# Reshaping a minibinder for a reverse transcriptase-like protein

The target is a reverse transcriptase-like protein from Aerococcaceae.

Target sequence: MLKIYIDAAFQSKTRTAGLAIIINDDGQQTPYKIRIEDVYDNHQAEFFALDQVLKLLEVNEQLDETLFIHSDSKIVVQSVQKSYVKEEHYREILKRILMRLEKAPLAFIKWIPEKENRGADQLAKQALHQQGKLMSWIE

Starting binder: MSDDDFEDRDEKIEIIIEIIKILFHKGVSPESIIDILVKLMEKADVDELEEMLEQLKKRYKKKD

In silico complex, binder last:
């Protein structure tokens, strides 16, 4: 069972984002940080964080694990649960997310308050400011 | 083992049985179900199991 926390930090002036992924596997935490450019808004950055954790899990052949994904983004959680988003800028990312979730039959996504996601928030800010080791974007 | 540990195990078992019923009816193999059962018993708490059950009920209620 993997307990996953995601977050993103967005800087509107530069249109850049830091993405954070924390994977907890039986008490062992593994942090990942990704910095990206050309981000439309903070919501798109949150969708990118979910997209990237699913790609990482696919590469590691872990999509068939029990996945418990936590996000403080209501739009991300609601869009996934409804399989729909109105905003065009999120449509392609949501489509990729949903396609991978079809390979993950025991994947669950839960909304949490920002105060319960502080570890991922700090990592996202570190990624935005290029602090520490960054992971490359997964195609 | 404490009374709290025993009571927590009973709650988990009840929720896991409901999860397994849904997975079985949706065609998950018995071998996969046994592996899932062991992992849920060892690694999930009651609140997590309740959330999983609620999402599975919604997911399969929509699809018929």
């Amino acid at each position: 069972m993997l307990k996953i926390y995601i977050d993103a930090a967005f800087q509107s002036k530069t249109r850049t984002a830091g993405l954070a992924i924390i994977i907890n596997d039986d008490g062992q935490q593994t942090p990942y940080k990704i910095r990206i450019e050309d981000v439309y808004d903070n919501h798109q950055a949150e969708f990118f964080a979910l997209d990237q954790v699913l790609k990482l899990l696919e590469v590691n052949e872990q999509l068939d694990e029990t996945l418990f994904i936590h996000s403080d983004s209501k739009i991300v959680v609601q869009s996934v649960q409804k399989s729909y988003v109105k905003e065009e800028h999120y449509r392609e990312i949501l489509k990729r997310i949903l396609m991978r979730l079809e390979k993950a039959p025991l994947a669950f996504i839960k909304w949490i308050p920002e105060k319960e996601n502080r570890g991922a928030d700090q990592l996202a800010k570190q990624a935005l400011h290029q602090q520490g080791k960054l992971m490359s974007w997964i195609e | 083992m404490s009374d709290d540990d025993f009571e927590d195990r009973d709650e988990k078992i009840e929720i896991i049985i409901e999860i397994i019923k849904i997975l079985f009816h949706k065609g998950v193999s018995p071998e996969s179900i046994i592996d899932i059962l062991v992992k849920l018993m060892e690694k999930a708490d009651v609140d997590e199991l309740e959330e999983m059950l609620e999402q599975l009920k919604k997911r399969y209620k929509k699809k018929d």

Every structure and binding effect described here is predicted, not measured.

## 1. K43W and Q55Y

Given K43W and Q55Y, we would expect about the same binding as the parent, meaning the best design so far. In the binder's second helix, Lys43 lies against target Met1 and Asp26; Trp43 instead meets Phe68, His70 and the strand from Phe108 to Lys110. In the third helix, Gln55 touches target Phe108 and hydrogen-bonds to the Ile109 backbone, whereas Tyr55 rests on Gln81. The binder adopts a different pose for no clear gain, so the starting design stays.

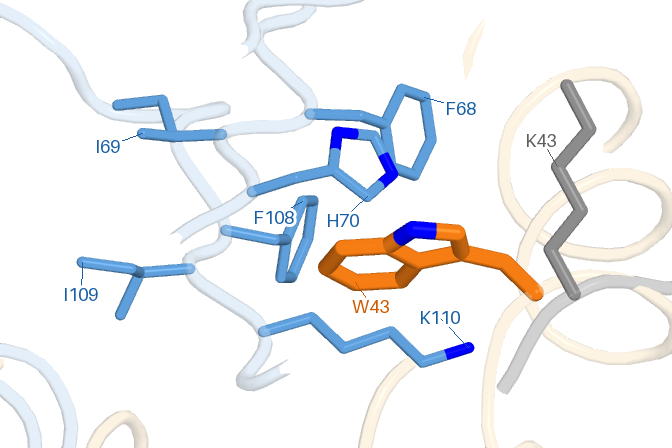
K43W near target Phe68, His70 and Phe108, with the old binder overlaid on the new pose, the old side chain gray, the new one orange and target residues blue. In every panel, a dashed line is a polar contact in that particular model; the discussion ignores those that don't recur across predictions.

## 2. L40F and Q55R

Together, L40F and Q55R push predicted binding downward. The parent's Leu40 only grazes target Thr66, while its Gln55 bonds to the target backbone. Disturbing that bond is a plausible cost, but the mutant has no reliable pose to check. Neither change is kept.

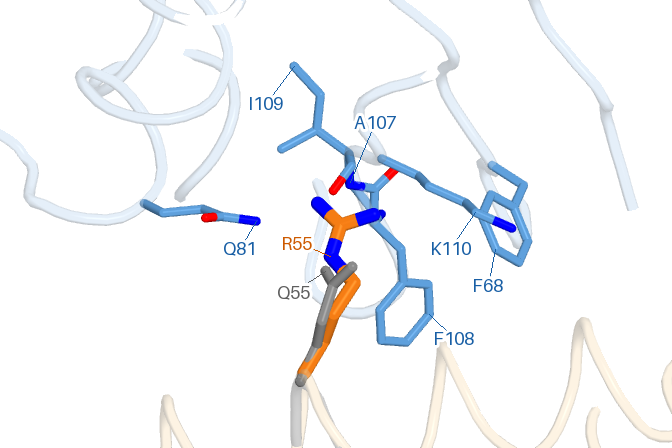
Q55R overlaid on the parent's pose, near target Phe108 and Ile109.

## 3. L23M, K43R and L56F

The L23M, K43R and L56F mutant is predicted to bind less tightly than the parent. Binder Leu23 and Leu56 normally sit against target Leu106 and Phe108, respectively, and binder Lys43 against target Met1 and Asp26. The replacements preserve hydrophobicity or charge, so shape may be the problem, though no dependable pose emerges. The parent stays.

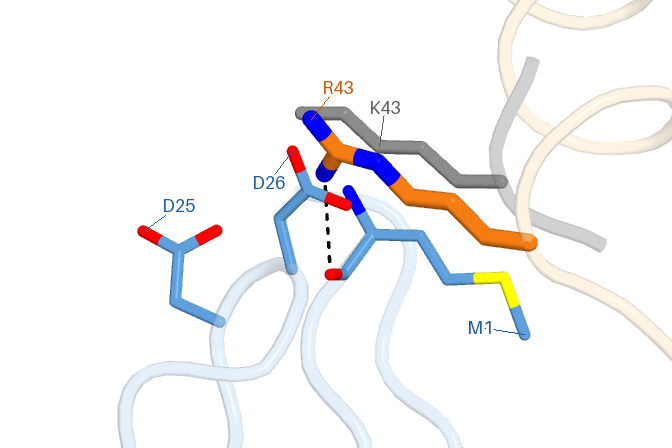
K43R beside target Met1, Asp25 and Asp26.

## 4. L56A and R59M

With L56A and R59M, modelled affinity falls. Alanine removes most of the side chain that meets target Phe108, and methionine cannot reproduce binder Arg59's hydrogen bonds to the backbone of target Pro105 and Ala107. Either loss could matter. The mutant cannot be placed with confidence and is dropped.

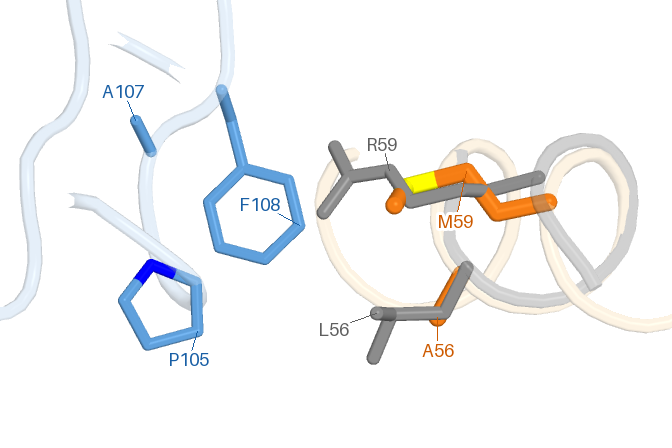
R59M and L56A overlaid on the parent's pose, with target Pro105, Ala107 and Phe108.

## 5. V28M

With V28M installed, the design is predicted to be a better binder. Neither valine nor methionine at this binder loop position touches the target consistently, so the contacts do not explain the gain. Met28 carries forward.

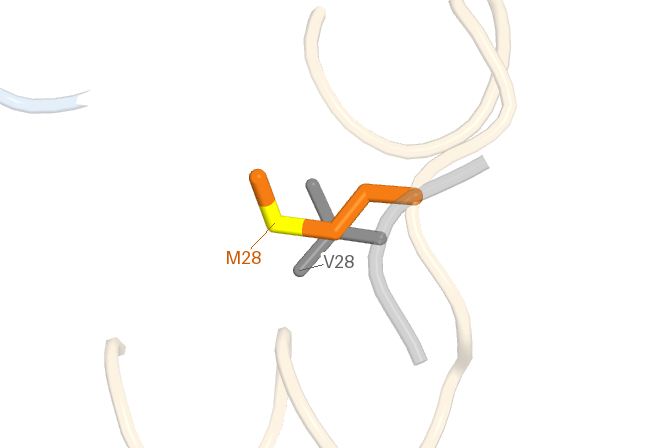
V28M, with no target residue close enough to draw.

## 6. A44F, E48V and Q55F

Given A44F, E48V and Q55F, expected binding is greatly diminished. Binder Ala44 sits against target Met1, where a ring may not fit. The other changes remove binder Glu48's salt bridge to target Lys3 and the hydrogen-bonding amide of binder Gln55. Added hydrophobic surface apparently cannot compensate. The pose is uncertain, and all three are discarded.

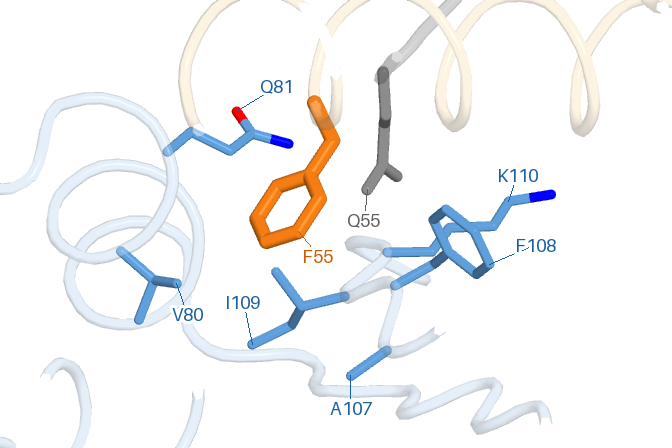
Q55F near target Gln81, Phe108 and Ile109.

## 7. E48R and E51R

E48R and E51R drive computed binding sharply downward. Both binder glutamates touch target Phe68, with Glu48 also reaching target Lys3 and Glu51 target Lys110. Arginines would bring positive charge toward those lysines, so repulsion is a reasonable guess in the absence of a settled pose. The parent is retained.

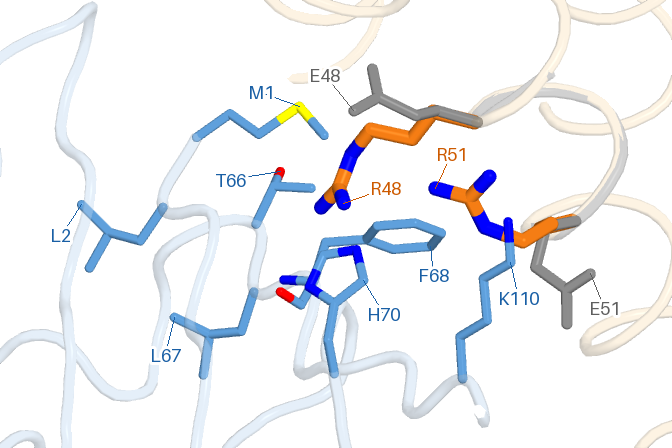
E48R and E51R overlaid on the parent's pose, near target Phe68 and Lys110.

## 8. I36T and K39E

The I36T and K39E mutant is predicted to bind more tightly than the parent. Binder Lys39 only brushes target Glu65 in the parent; Glu39 lies against target Met1 and hydrogen-bonds to its backbone and to Thr66. These bonds may outweigh the like charge of nearby Glu65. Binder Thr36 largely gives up isoleucine's contact with target Leu106, which binder Met28 now reaches. Both changes are kept, with their separate contributions unknown.

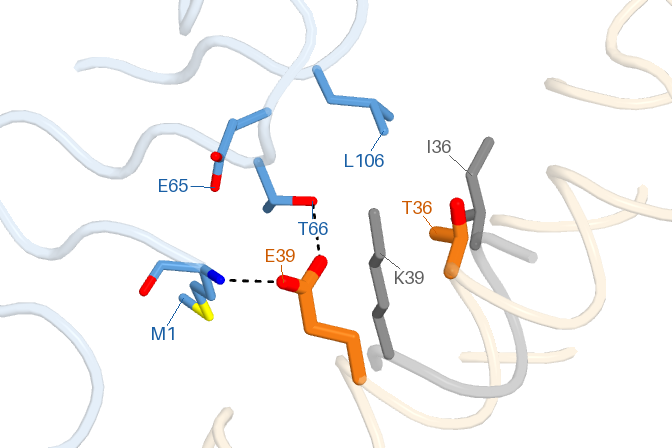
K39E and I36T with target Met1, Glu65, Thr66 and Leu106.

## 9. E39L, E48W and Q55T

With E39L, E48W and Q55T, predicted affinity falls steeply. Leucine cannot make binder Glu39's hydrogen bonds, tryptophan cannot form a salt bridge with target Lys3, and threonine may be too short to reach target Ile109. No trustworthy pose helps separate these possibilities, and the parent stands.

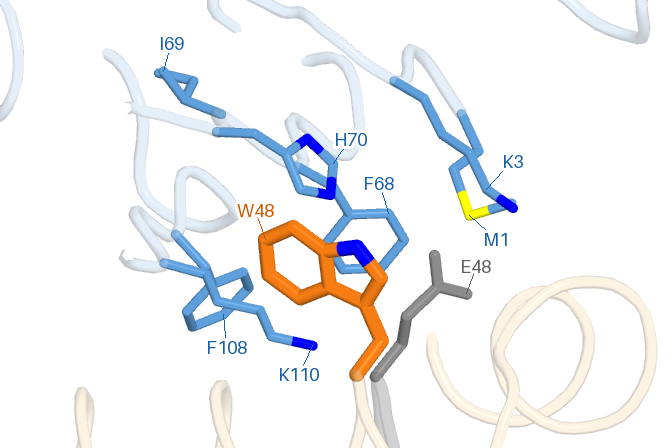
E48W near target Lys3, Phe68 and Lys110.

## 10. D3N and L40F

With D3N and L40F in place, the model expects a superior binder. Binder Phe40 settles against target Thr66, which leucine scarcely reached, while position 3 has no lasting contact before or after. Fuller packing is the likelier explanation, although it is not tested alone. This also casts suspicion on Q55R in mutant 2, albeit in a different parent. Both changes carry forward.

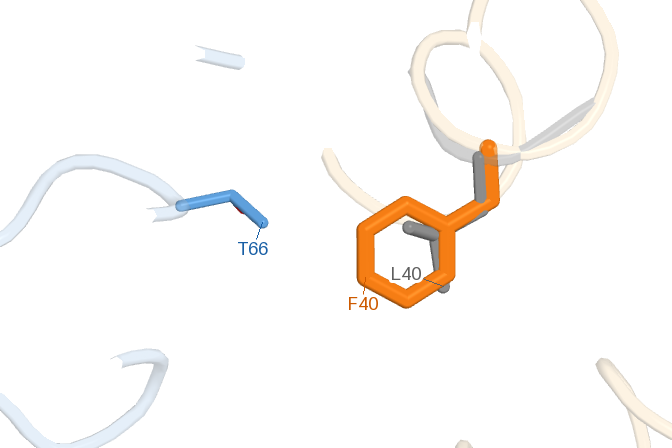
L40F beside target Thr66.

## 11. E54D and R59K

Given E54D and R59K, expected binding is essentially unaltered. Binder position 54 makes no stable contact either way. Lys59 loses arginine's hydrogen bonds to the backbone of target Pro105 and Ala107, suggesting that they are dispensable here. The parent stays.

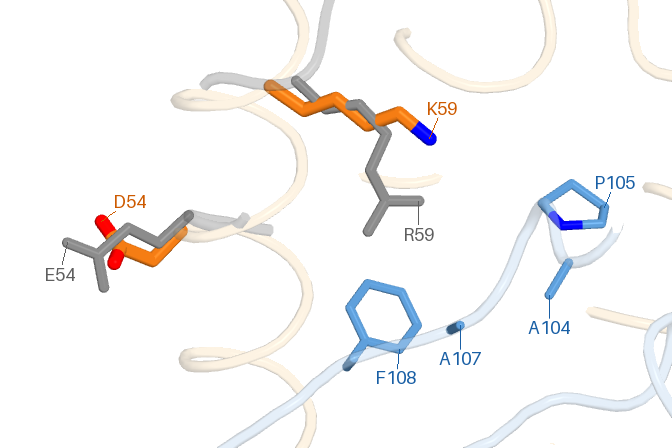
R59K and E54D with target Pro105, Ala107 and Phe108.

## 12. E51Q and R59H

E51Q and R59H send predicted binding far downward. Glutamine removes a negative charge beside target Lys110, and histidine lacks arginine's reach and most of its charge. Since binder Lys59 was tolerated, lost backbone bonds alone seem an insufficient explanation. The pose is unresolved, and neither change is kept.

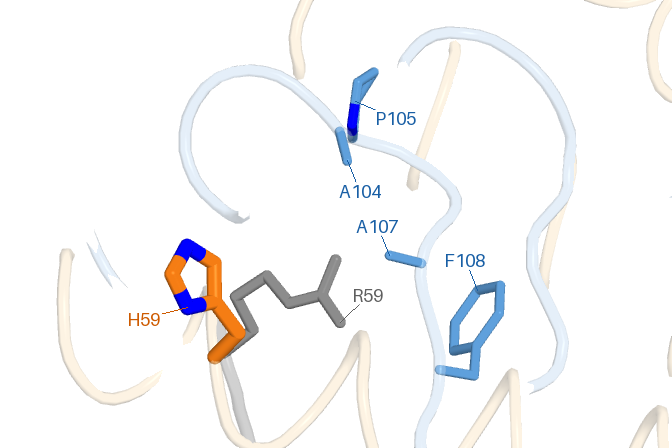
R59H overlaid on the parent's pose, near target Pro105 and Ala107.

## 13. E48D and E51L

The E48D and E51L mutant binds more tightly than the parent in the model. Binder Asp48 stays against target Phe68 but switches its salt bridge from Lys3 to Lys110. Binder Leu51 keeps glutamate's contacts with target Phe68 and Lys110, and may better suit the ring and the lysine's hydrocarbon stem.

Other contacts shift too: binder Phe40 reaches target Met1 as binder Ala44 leaves it, and binder Lys43 gains a salt bridge to target Asp26. Binder Glu39 is no longer close to target Glu65, and binder Arg59 trades a backbone bond at target Pro105 for one at Leu101. The pair is kept and shares the credit.

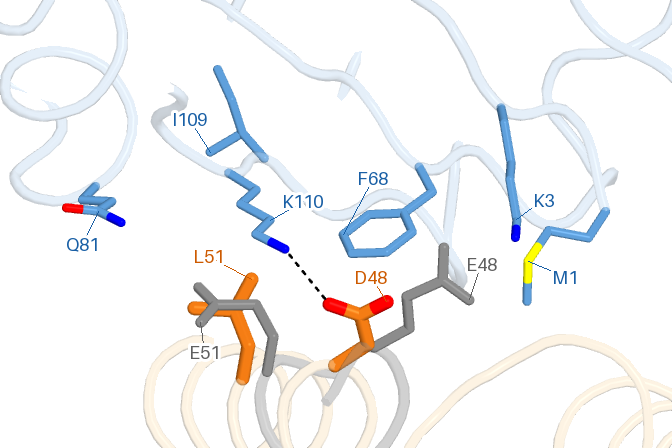
E51L and E48D with target Lys3, Phe68 and Lys110.

## 14. Q55M

With Q55M, computed affinity drops sharply. Methionine is similar in size to glutamine and could plausibly still touch target Phe108, but it lacks the amide that bonds to the Ile109 backbone. Although no reliable pose emerges, this single change is good evidence that the amide matters. Binder Gln55 stays.

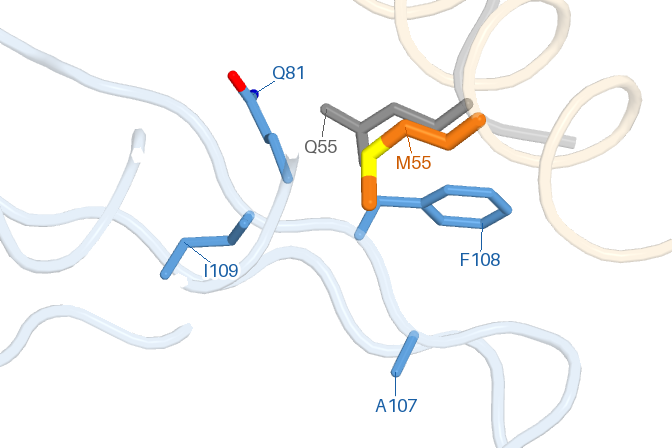
Q55M near target Phe108 and Ile109.

## 15. E39L and D48L

With E39L and D48L installed, the design is predicted to be a far poorer binder. Leucines can supply neither binder Glu39's hydrogen bonds to target Met1 and Thr66 nor binder Asp48's salt bridge to target Lys110. Probably at least one acid is important, but the pose is too uncertain to say more. Both acids remain.

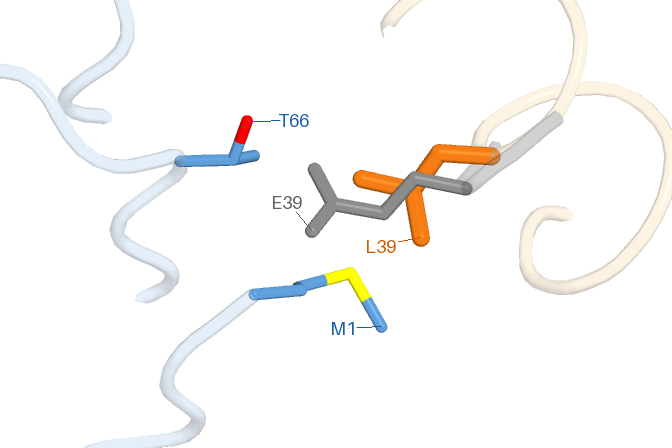
E39L beside target Met1 and Thr66.

## 16. L51W and L56R

Given L51W and L56R, we would expect much weaker binding. Tryptophan may crowd the space binder Leu51 occupies by target Phe68 and Lys110, while arginine puts a charge where binder Leu56 meets target Phe108. The mutant finds no convincing pose and is set aside.

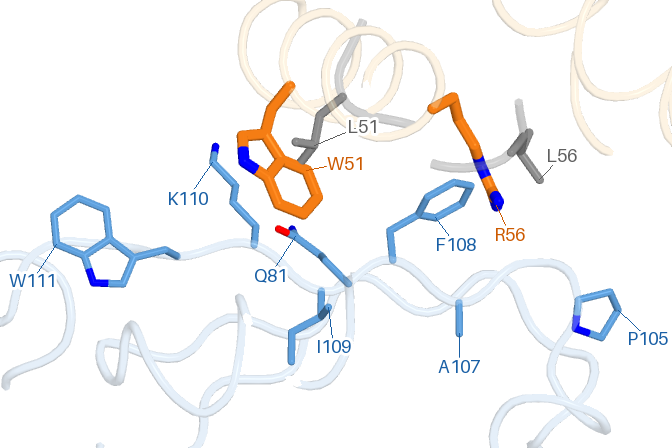
L51W and L56R near target Phe108 and Lys110.

## 17. F6P, I16L and S32L

F6P, I16L and S32L push predicted binding upward. Binder positions 6 and 16 lie in the first helix and 32 in the second, and none holds a target contact before or after. An effect on the binder's own fold is possible, but the contacts offer no explanation. All three are kept.

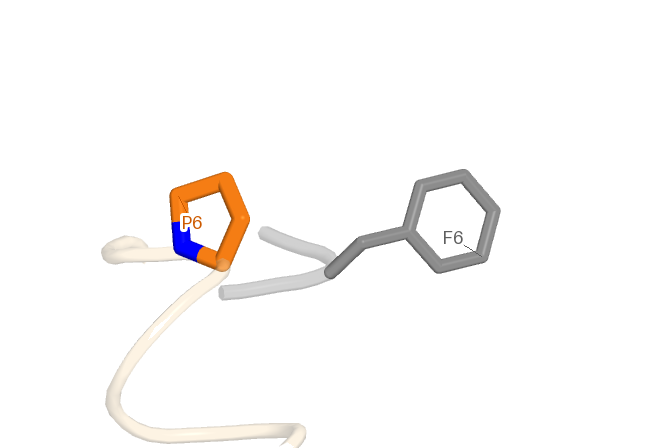
F6P with the old binder overlaid on the new pose and no target residue near enough to draw.

## What this target wants from a binder

Mutant 17 is the best design overall, with far better predicted binding than the start. It carries D3N, F6P, I16L, V28M, S32L, I36T, K39E, L40F, E48D and E51L.

Final binder: MSNDDPEDRDEKIEILIEIIKILFHKGMSPELIIDTLVEFMEKADVDDLELMLEQLKKRYKKKD

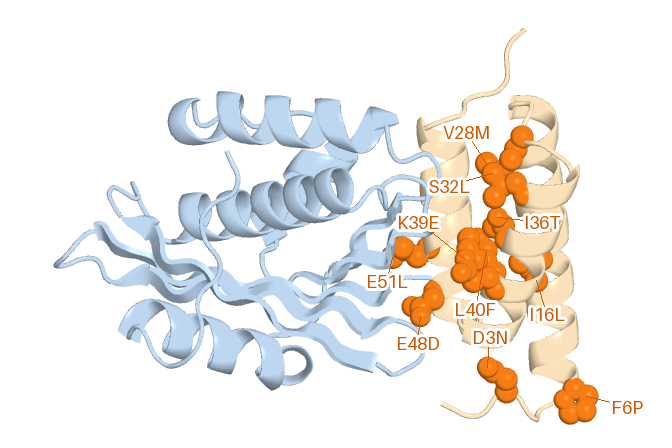
The final complex, with the target pale blue, the binder pale orange and side chains that differ from the start as orange spheres.

The predictions favor hydrophobic cover for target Phe68, Leu106 and Phe108. Binder Leu23 and Met28 meet Leu106, Met52 spans both rings, and Leu56 and Phe40 touch Phe108. Phe40 also reaches target Met1 and Thr66, while binder Leu51 lies against target Lys110.

Around that patch, they favor specific polar partners. Binder Gln55, bonded to the target Ile109 backbone, has the most direct support. Combined changes support glutamate at binder position 39, facing target Met1 and Thr66, and an acid at 48, where aspartate pairs with target Lys110. Binder Lys43 complements target Asp26. Binder Lys58 bonds to the target backbone at Gln81, and binder Arg59 and Tyr60 do so along target Leu101 to Pro105, though lysine appears acceptable at 59.

The predictions argue against replacing binder Gln55: only tyrosine breaks even, alongside Trp43 and in a different pose. They also disfavor leucine at 39, losing the acid at 48, arginine or tryptophan at 51, and replacing Leu56, although each of those warnings comes from combined changes. Positions without target contacts deserve attention too, since changing them can improve predicted binding.